# Designing a nanobody against SarZ

The target is SarZ, a bacterial HTH-type transcriptional regulator.

Target sequence: MCFALYAASNTLTRTYRSLLEPLDLTYPQFVVMMALWEQDSVCITHLATCTKLGLPTMTPLLKRLEDKKLLKREASPADDRQKLIVLTTEGKALAVQGEAVTKEAFRQTGFQQSEAMQLLDLCHQMLKRMETDESL

Starting nanobody, numbered sequentially along the chain: QVQLVESGGGLVQAGGSLRLSCAASGFPVSTVVQAWYRQAPGKEREWVAAILLDPSNTKYADSVKGRFTISRDNAKNTVYLQMNSLKPEDTAVYYCYVLGSSIYWGQGTQVTVSA

Folding the sequences together gives this model.
């Protein structure tokens, strides 16, 4: 099981890198964009939690996305010491292309939709169990 | 209905130039990312160039950087690839690629660069 997950993850990552070439995005950059397309205007710690990326990795990654004009840092209305990560118009518009990349990546796996949903469910269950040590 | 029609391929001597065109219908080219890919005989299809939603945002594979220029004309709904200083290793079928709500491929146009 461990090697199979490792190999599948690496293969899927290489597929995404190929699909993301025309967008000028790395896979970690794409993961951050996907999190923002789900929920815009969030703080960096929220993004770090959603993406499973550490803060030392997140800070330079966000700078690169800001340089690409896909997001900005803005002062929070509730706390001006806290910065929010906010999509630009260009960053929001790219969500359409992001969805197409994700669909094509799954098409390349050869899975039927039901098989992909089963895999997604099993991955979510495993992550929940490993991250949540106690039942609520 | 989405259609992509490539044109402008052909046979050219090394050092020559060609301009490929990809005329799109069914969507505005200003709303999508366009790219060119190529496939030489016996090789995998490879990315060549892209133009993003902002048309000033263009990217190129290292093998073509400085020789090829991607551009688009929104009024004609057409994307171009200007290929200069062509080399025999540029010989391939060139494909128009559109990344919109789905991925679309053109039929391909042959470019042959003779020594």
């Amino acid at each position: 099981m461990c090697f199979a997950l490792y190999a599948a993850s690496n293969t899927l990552t290489r597929t995404y890198r190929s699909l993301l070439e025309p967008l000028d995005l790395t896979y970690p950059q794409f993961v951050v964009m996907m999190a923002l397309w789900e929920q815009d205007s969030v703080c960096i710690t929220h993004l770090a939690t959603c993406t499973k990326l550490g803060l030392p990795t997140m800070t330079p990654l966000l700078k690169r996305l800001e340089d690409k004009k896909l997001l900005k840092r803005e002062a929070s209305p509730a706390d001006d010491r806290q910065k929010l990560i906010v999509l630009t118009t260009e960053g929001k518009a790219l969500a359409v292309q992001g969805e197409a990349v994700t669909k094509e990546a799954f098409r390349q796996t050869g899975f039927q939709q039901s098989e992909a949903m089963q895999l997604l469910d099993l991955c979510h269950q495993m992550l929940k169990r490993m991250e949540t040590d106690e039942s609520l | 209905q989405v259609q992509l029609v490539e044109s402008g391929g052909g046979l050219v001597q090394a050092g020559g130039s060609l301009r490929l065109s990809c005329a799109a219908s069914g969507f505005p080219v200003s709303t999508v990312v366009q790219a060119w890919y190529r496939q030489a005989p016996g090789k995998e299809r490879e990315w060549v160039a892209a133009i993003l939603l902002d048309p000033s945002n263009t990217k190129y594979a290292d093998s073509v950087k400085g020789r090829f220029t991607i551009s688009r004309d929104n009024a004609k709904n057409t994307v171009y690839l200007q290929m200069n200083s062509l080399k025999p290793e540029d010989t391939a079928v060139y494909y128009c690629y559109v990344l919109g709500s789905s991925i679309y491929w053109g039929q391909g146009t042959q470019v042959t660069v003779s020594a």

Every structure described here, and every gain, loss or lack of change, is a computational estimate rather than a measurement.

## The CDR2 and CDR3 loops

Trial 1 takes the starting nanobody as the template, the design against which edits are compared, and changes L to N at position 52. This CDR2 leucine rests against target L23. The edit is predicted to be harmful, so it is dropped. N52 only grazes target L23 and L94, and the loss of a snug leucine pairing may cost something in this setting.

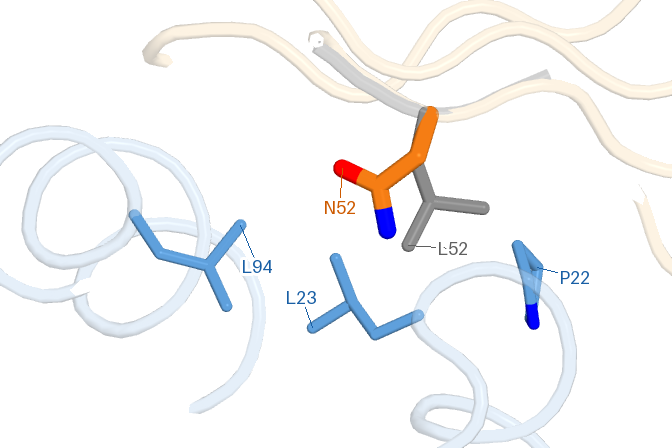
L to N at binder position 52, with the old side chain in gray, the new one in orange, and target P22, L23 and L94 in blue. Here and below, any dashes link polar atoms that lie close in one sampled model; a bond that most other predictions lack is treated as absent in the text.

Trial 2 changes S to A at position 102, a CDR3 site in faint contact with target A100. The prediction is that this is harmless, though with no gain the template stays as it is. A102 makes the same faint contact, which suggests that the serine hydroxyl contributes little.

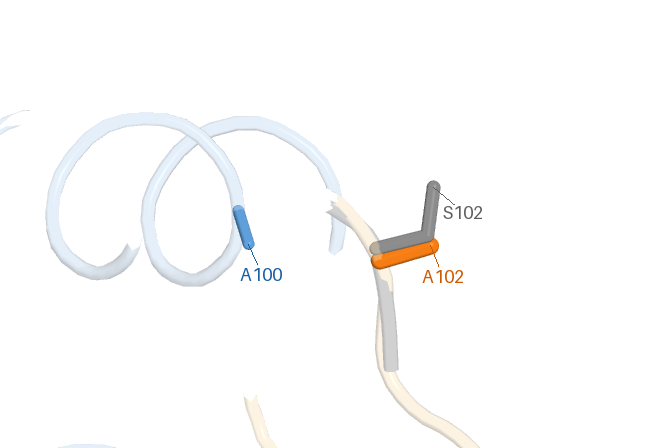
S to A at binder position 102, beside target A100.

## Around target P22 and L23

Trial 3 combines T to S at position 31, A to L at position 50 and Y to D at position 97. Binder T31 has a backbone hydrogen bond with target Q97, while binder A50 and Y97 both sit against target P22. Together the edits are predicted to be very harmful and are discarded. The variant cannot be placed reliably on the target. Crowding the proline with leucine or replacing its aromatic neighbor with a charge could be responsible, but neither is tested alone.

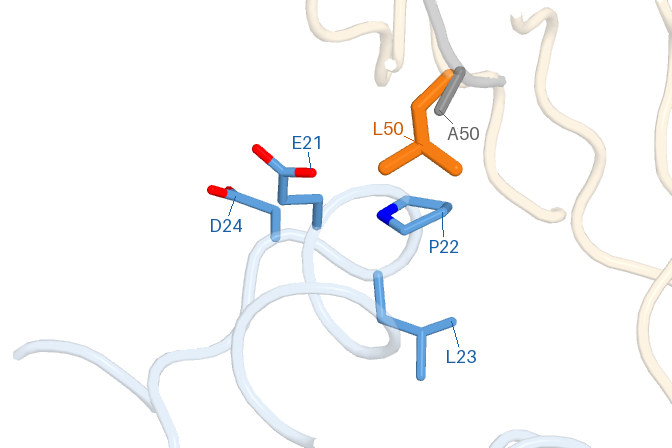
A to L at binder position 50, overlaid on the template's pose near target E21, P22, L23 and D24.

Trial 4 pairs L to Y at position 52 with S to F at position 101. The leucine contacts target L23, and the CDR3 serine skims target V96 and A100. A strongly harmful effect is predicted, and the template is kept. No dependable binding geometry emerges, perhaps because one or both aromatic rings need more room than these sites offer.

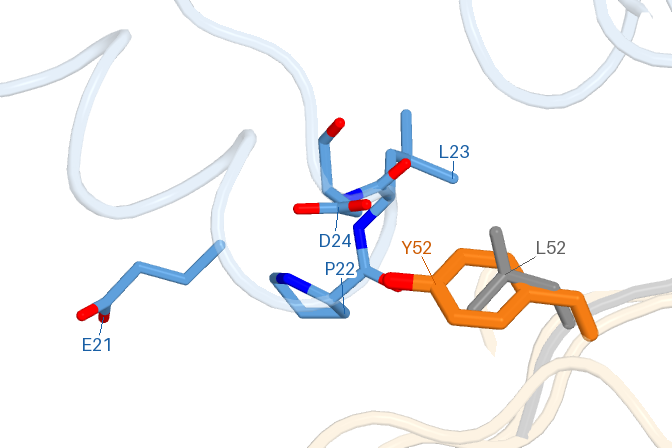
L to Y at binder position 52, superimposed on the template's pose with target E21, P22, L23 and D24.

## CDR3 and the helix around target Q97

Trial 5 makes three CDR3 edits: G to W at position 100, S to I at position 102 and I to Y at position 103. In the template, G100 brushes target V96, Q97 and A100, S102 brushes target A100, and I103 lies against target E104. The set is predicted to be very harmful and is not kept. The variant's position on the target is uncertain. All three side chains grow, and losing glycine may also restrict the loop's shape.

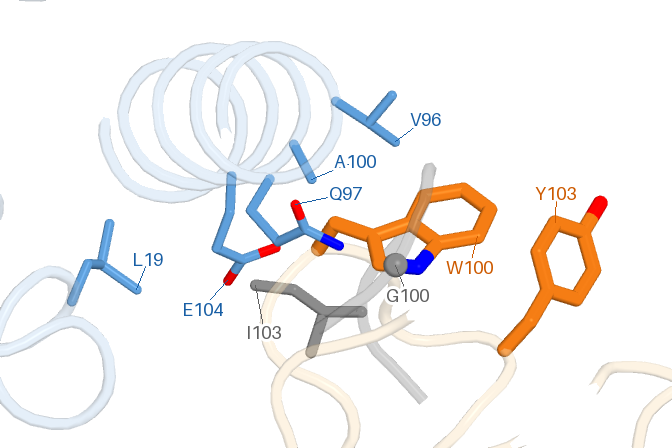
G to W at binder position 100 and I to Y at position 103, overlaid on the template's pose near target L19, V96, Q97, A100 and E104.

Trial 6 changes L to F at position 99. This CDR3 leucine nestles against target L23, Q97 and V101 and has a backbone hydrogen bond with Q97. The edit is predicted to be harmless but no improvement, so the template retains leucine.

F99 keeps the hydrogen bond and the contacts with target Q97 and V101, while trading L23 for P22. Elsewhere, binder Y37 gains a hydrogen bond to the backbone of target S18, binder S101 gains a backbone hydrogen bond with target K103, and binder I103 reaches target A100. In exchange, binder T31 loses its bond with target Q97, V33 leaves target P22, and L52 leaves target L23. The gains and losses appear to cancel.

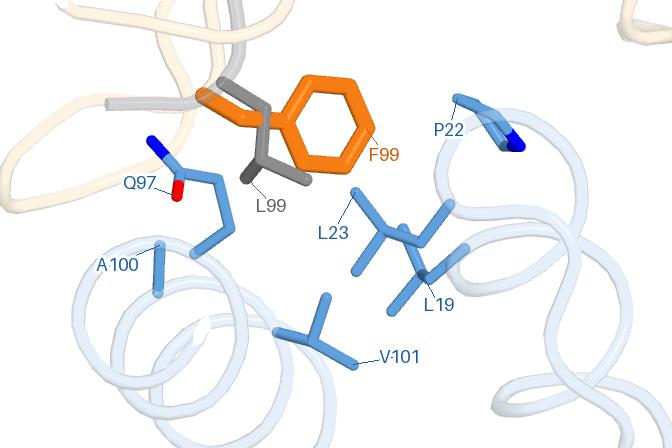
L to F at binder position 99, among target L19, P22, L23, Q97, A100 and V101.

Trial 7 brings together V to L at position 33, Y to G at position 97 and G to F at position 100. Binder V33, in CDR1, touches target P22, L23 and Q97. Binder Y97 leans on target P22, and G100 lightly meets target V96, Q97 and A100. The combination is predicted to be severely harmful and is set aside. It yields no trustworthy model of the complex. Removing the tyrosine ring could leave a hollow beside the proline, while the other edits could crowd the interface.

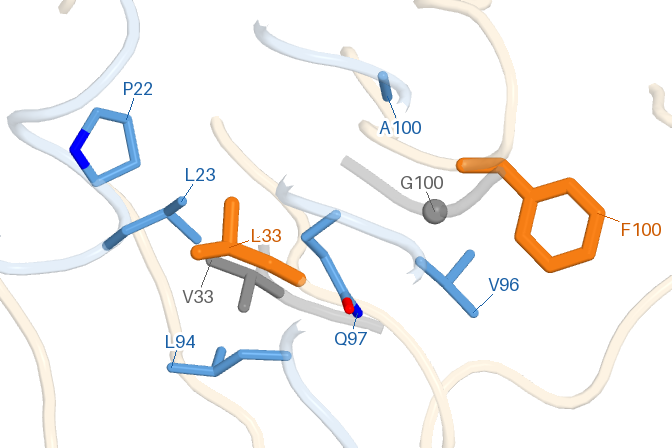
V to L at binder position 33 and G to F at position 100, with target P22, L23, L94, V96, Q97 and A100.

## CDR1 and the target's A93, L94 and Q97

Trial 8 changes V to R at position 32, L to T at position 53 and K to H at position 59. Binder V32 just reaches target Q97, L53 covers target A93 and L94, and K59 lies against target D24 and forms a salt bridge with it. These edits are predicted to be very harmful as a group, leaving the template unchanged. Without a reliable arrangement of the two proteins, the loss cannot be traced to the new arginine, the smaller side chain at 53 or the change at 59.

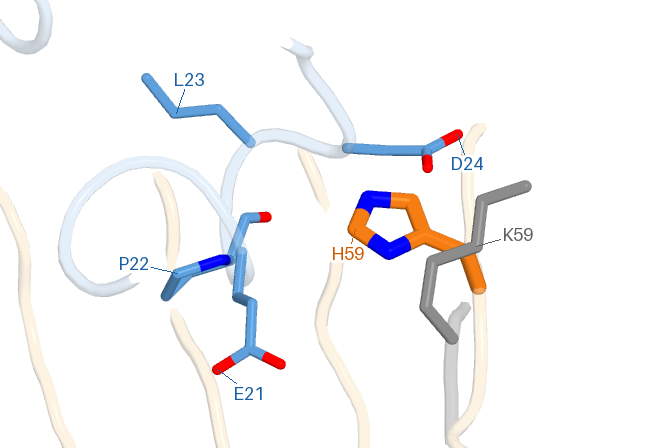
K to H at binder position 59, near target E21, P22, L23 and D24.

Trial 9 tests T to I at position 31, L to F at position 53 and L to V at position 99. Binder T31 and L99 have backbone hydrogen bonds with target Q97. L99 also fits against target L23, Q97 and V101, and L53 against target A93 and L94. The predicted effect is again very harmful, and none of the edits is retained. How the variant would sit is unresolved. Valine may be too short to fill leucine's place, although either other edit could be the cause.

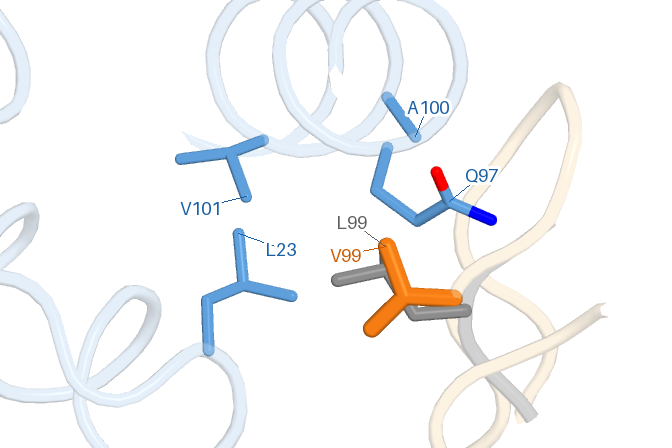
L to V at binder position 99, with target L23, Q97, A100 and V101.

Trial 10 makes a single edit, L to K at position 53, replacing the side chain that covers target A93 and L94. It is predicted to be harmless, and with nothing gained it is not adopted.

K53 leaves that patch and only grazes target Q97. Binder Y37 and Y97 gain hydrogen bonds to the backbones of target S18 and L19, respectively, and binder I103 meets target A100. Meanwhile binder T31 loses its bond with target Q97, and binder V33 and L52 lose their packing against target L23. The leucine at 53 thus seems replaceable when other contacts compensate.

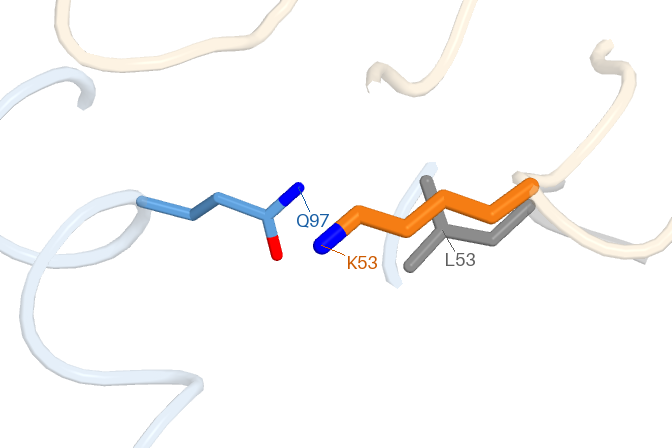
L to K at binder position 53 near target Q97, with the old binder overlaid on the new pose.

Trial 11 edits neighbors in CDR1: T to N at position 31 and V to T at position 32. T31 has the backbone hydrogen bond with target Q97, which V32 touches only lightly. The pair is predicted to be helpful, and this variant becomes the template. N31 keeps the bond and T32 the light contact, so the contacts do not explain the gain. Small polar side chains may suit this edge of the site, but neither edit can be credited separately.

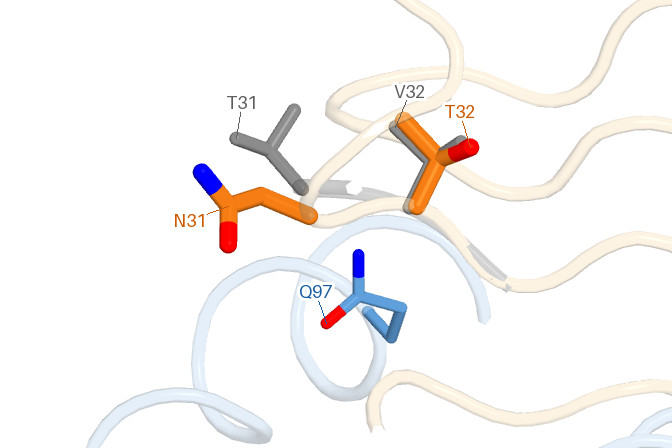
T to N at binder position 31 and V to T at position 32, beside target Q97.

## CDR2 and the target's acidic residues

Trial 12 combines D to W at position 54 with S to K at position 102. Binder D54 lies close to the like charge of target E90, and S102 skims target A100. A very harmful result is predicted, so the trial 11 design remains the template.

W54 settles against target E90 and A93, while K102 still only skims target A100. Binder Y37 gains a hydrogen bond to the backbone of target S18, and binder L52 picks up target P22 and D24. However, binder V33 loses target L23 and Q97, and binder L53 loses target A93. The larger side chains may shift the nanobody enough to outweigh any relief of charge repulsion.

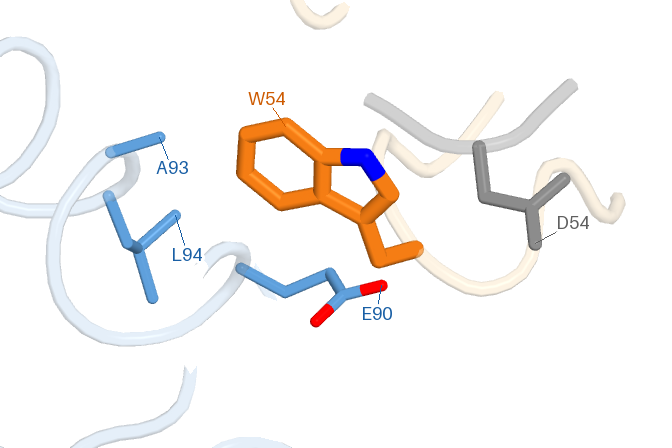
D to W at binder position 54, with target E90, A93 and L94.

Trial 13 changes K to H at position 59 alone, replacing the lysine that forms a salt bridge with target D24. This edit is predicted to be helpful and joins the template. H59 lies against target P22 and D24 and forms hydrogen bonds to the backbone at target E21, P22 and D24. A compact ring that both packs and bonds appears to suit this spot better than a flexible charged chain. The same edit was part of trial 8, which suggests that its companions caused the loss there.

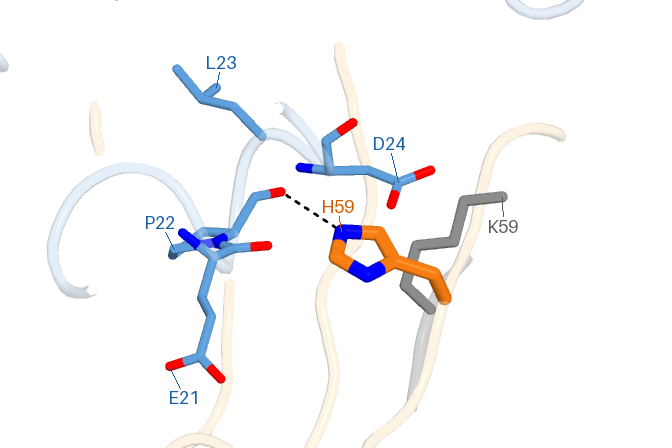
K to H at binder position 59, alongside target E21, P22, L23 and D24.

Trial 14 tests L to E at position 53, G to S at position 100 and S to T at position 102. Binder L53 rests on target A93 and L94, G100 brushes target V96, Q97 and A100, and S102 brushes target A100. The trio is predicted to be very harmful and is not carried forward. The variant finds no convincing placement. Glutamate may be repelled by nearby target E90, or the loop may need its glycine, since every combination that replaces G100 fares badly.

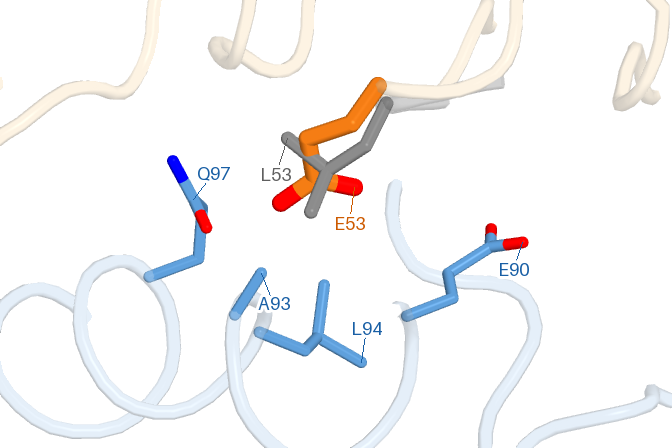
L to E at binder position 53, overlaid on the template's pose near target E90, A93, L94 and Q97.

Trial 15 changes Q to N at position 34, L to N at position 52 and D to N at position 54. Binder Q34 has no persistent target contact, L52 rests against target L23, and D54 sits near the negative charge of target E90. Together the edits are predicted to be helpful, and all three enter the template.

N34 still makes no lasting contact, N52 grazes target L23 and L94, and N54 lightly touches target E90. Binder H59 loses its hydrogen bonds to the backbone of target P22 and D24 but keeps the one to E21. Removing the repulsion without adding tryptophan's bulk is a plausible benefit, though it is not isolated. Asparagine at 52 was predicted to be harmful in trial 1, so its cost may be offset here or may depend on its surroundings.

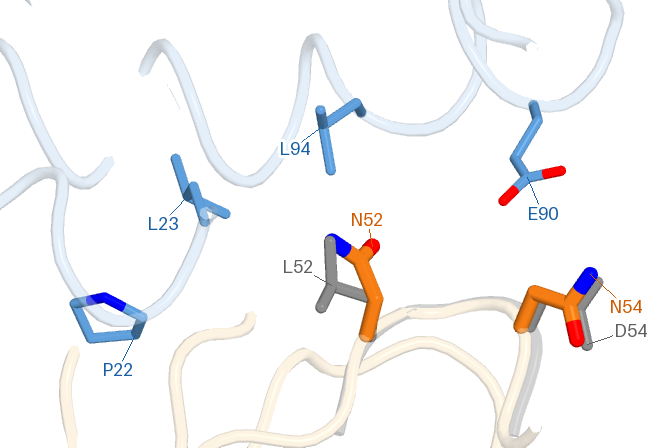
L to N at binder position 52 and D to N at position 54, with target P22, L23, E90 and L94.

## The whole interface

The best design is the trial 15 variant, which carries N31, T32, N34, N52, N54 and H59. It is predicted to be far better than the starting nanobody, and its interface is modelled with confidence.

Final sequence: QVQLVESGGGLVQAGGSLRLSCAASGFPVSNTVNAWYRQAPGKEREWVAAINLNPSNTHYADSVKGRFTISRDNAKNTVYLQMNSLKPEDTAVYYCYVLGSSIYWGQGTQVTVSA

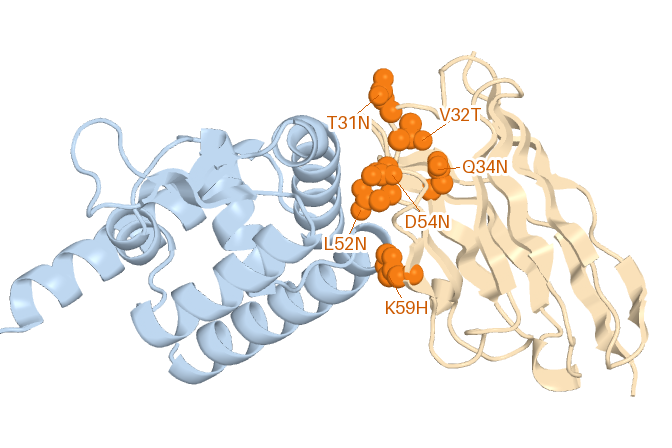
The final complex, with the target in pale blue, the binder in pale orange and the side chains that differ from the start as orange spheres.

The predictions favor a close fit around target P22, made by the binder's small nonpolar V33, A35 and A50 and aromatic Y37 and Y97, with W47 against neighboring target E21. Binder V33 and L99 also meet target L23 and Q97, and L99 reaches target V101. Position 99 accepts leucine or phenylalanine. Backbone hydrogen bonds from binder positions 31 and 99 hold target Q97, while binder L53 and I103 contact target A93, L94 and E104, although position 53 tolerates lysine.

At the edges, the predictions favor histidine over lysine at binder position 59, the one improvement traced to a single edit. Small, neutral polar residues at positions 31, 32 and 54 are favored too, but only as parts of combinations. The changes to avoid, also inferred from combined edits, are losing binder Y97 or G100, crowding target P22, adding several bulky side chains along the interface and placing negative charge near target E90.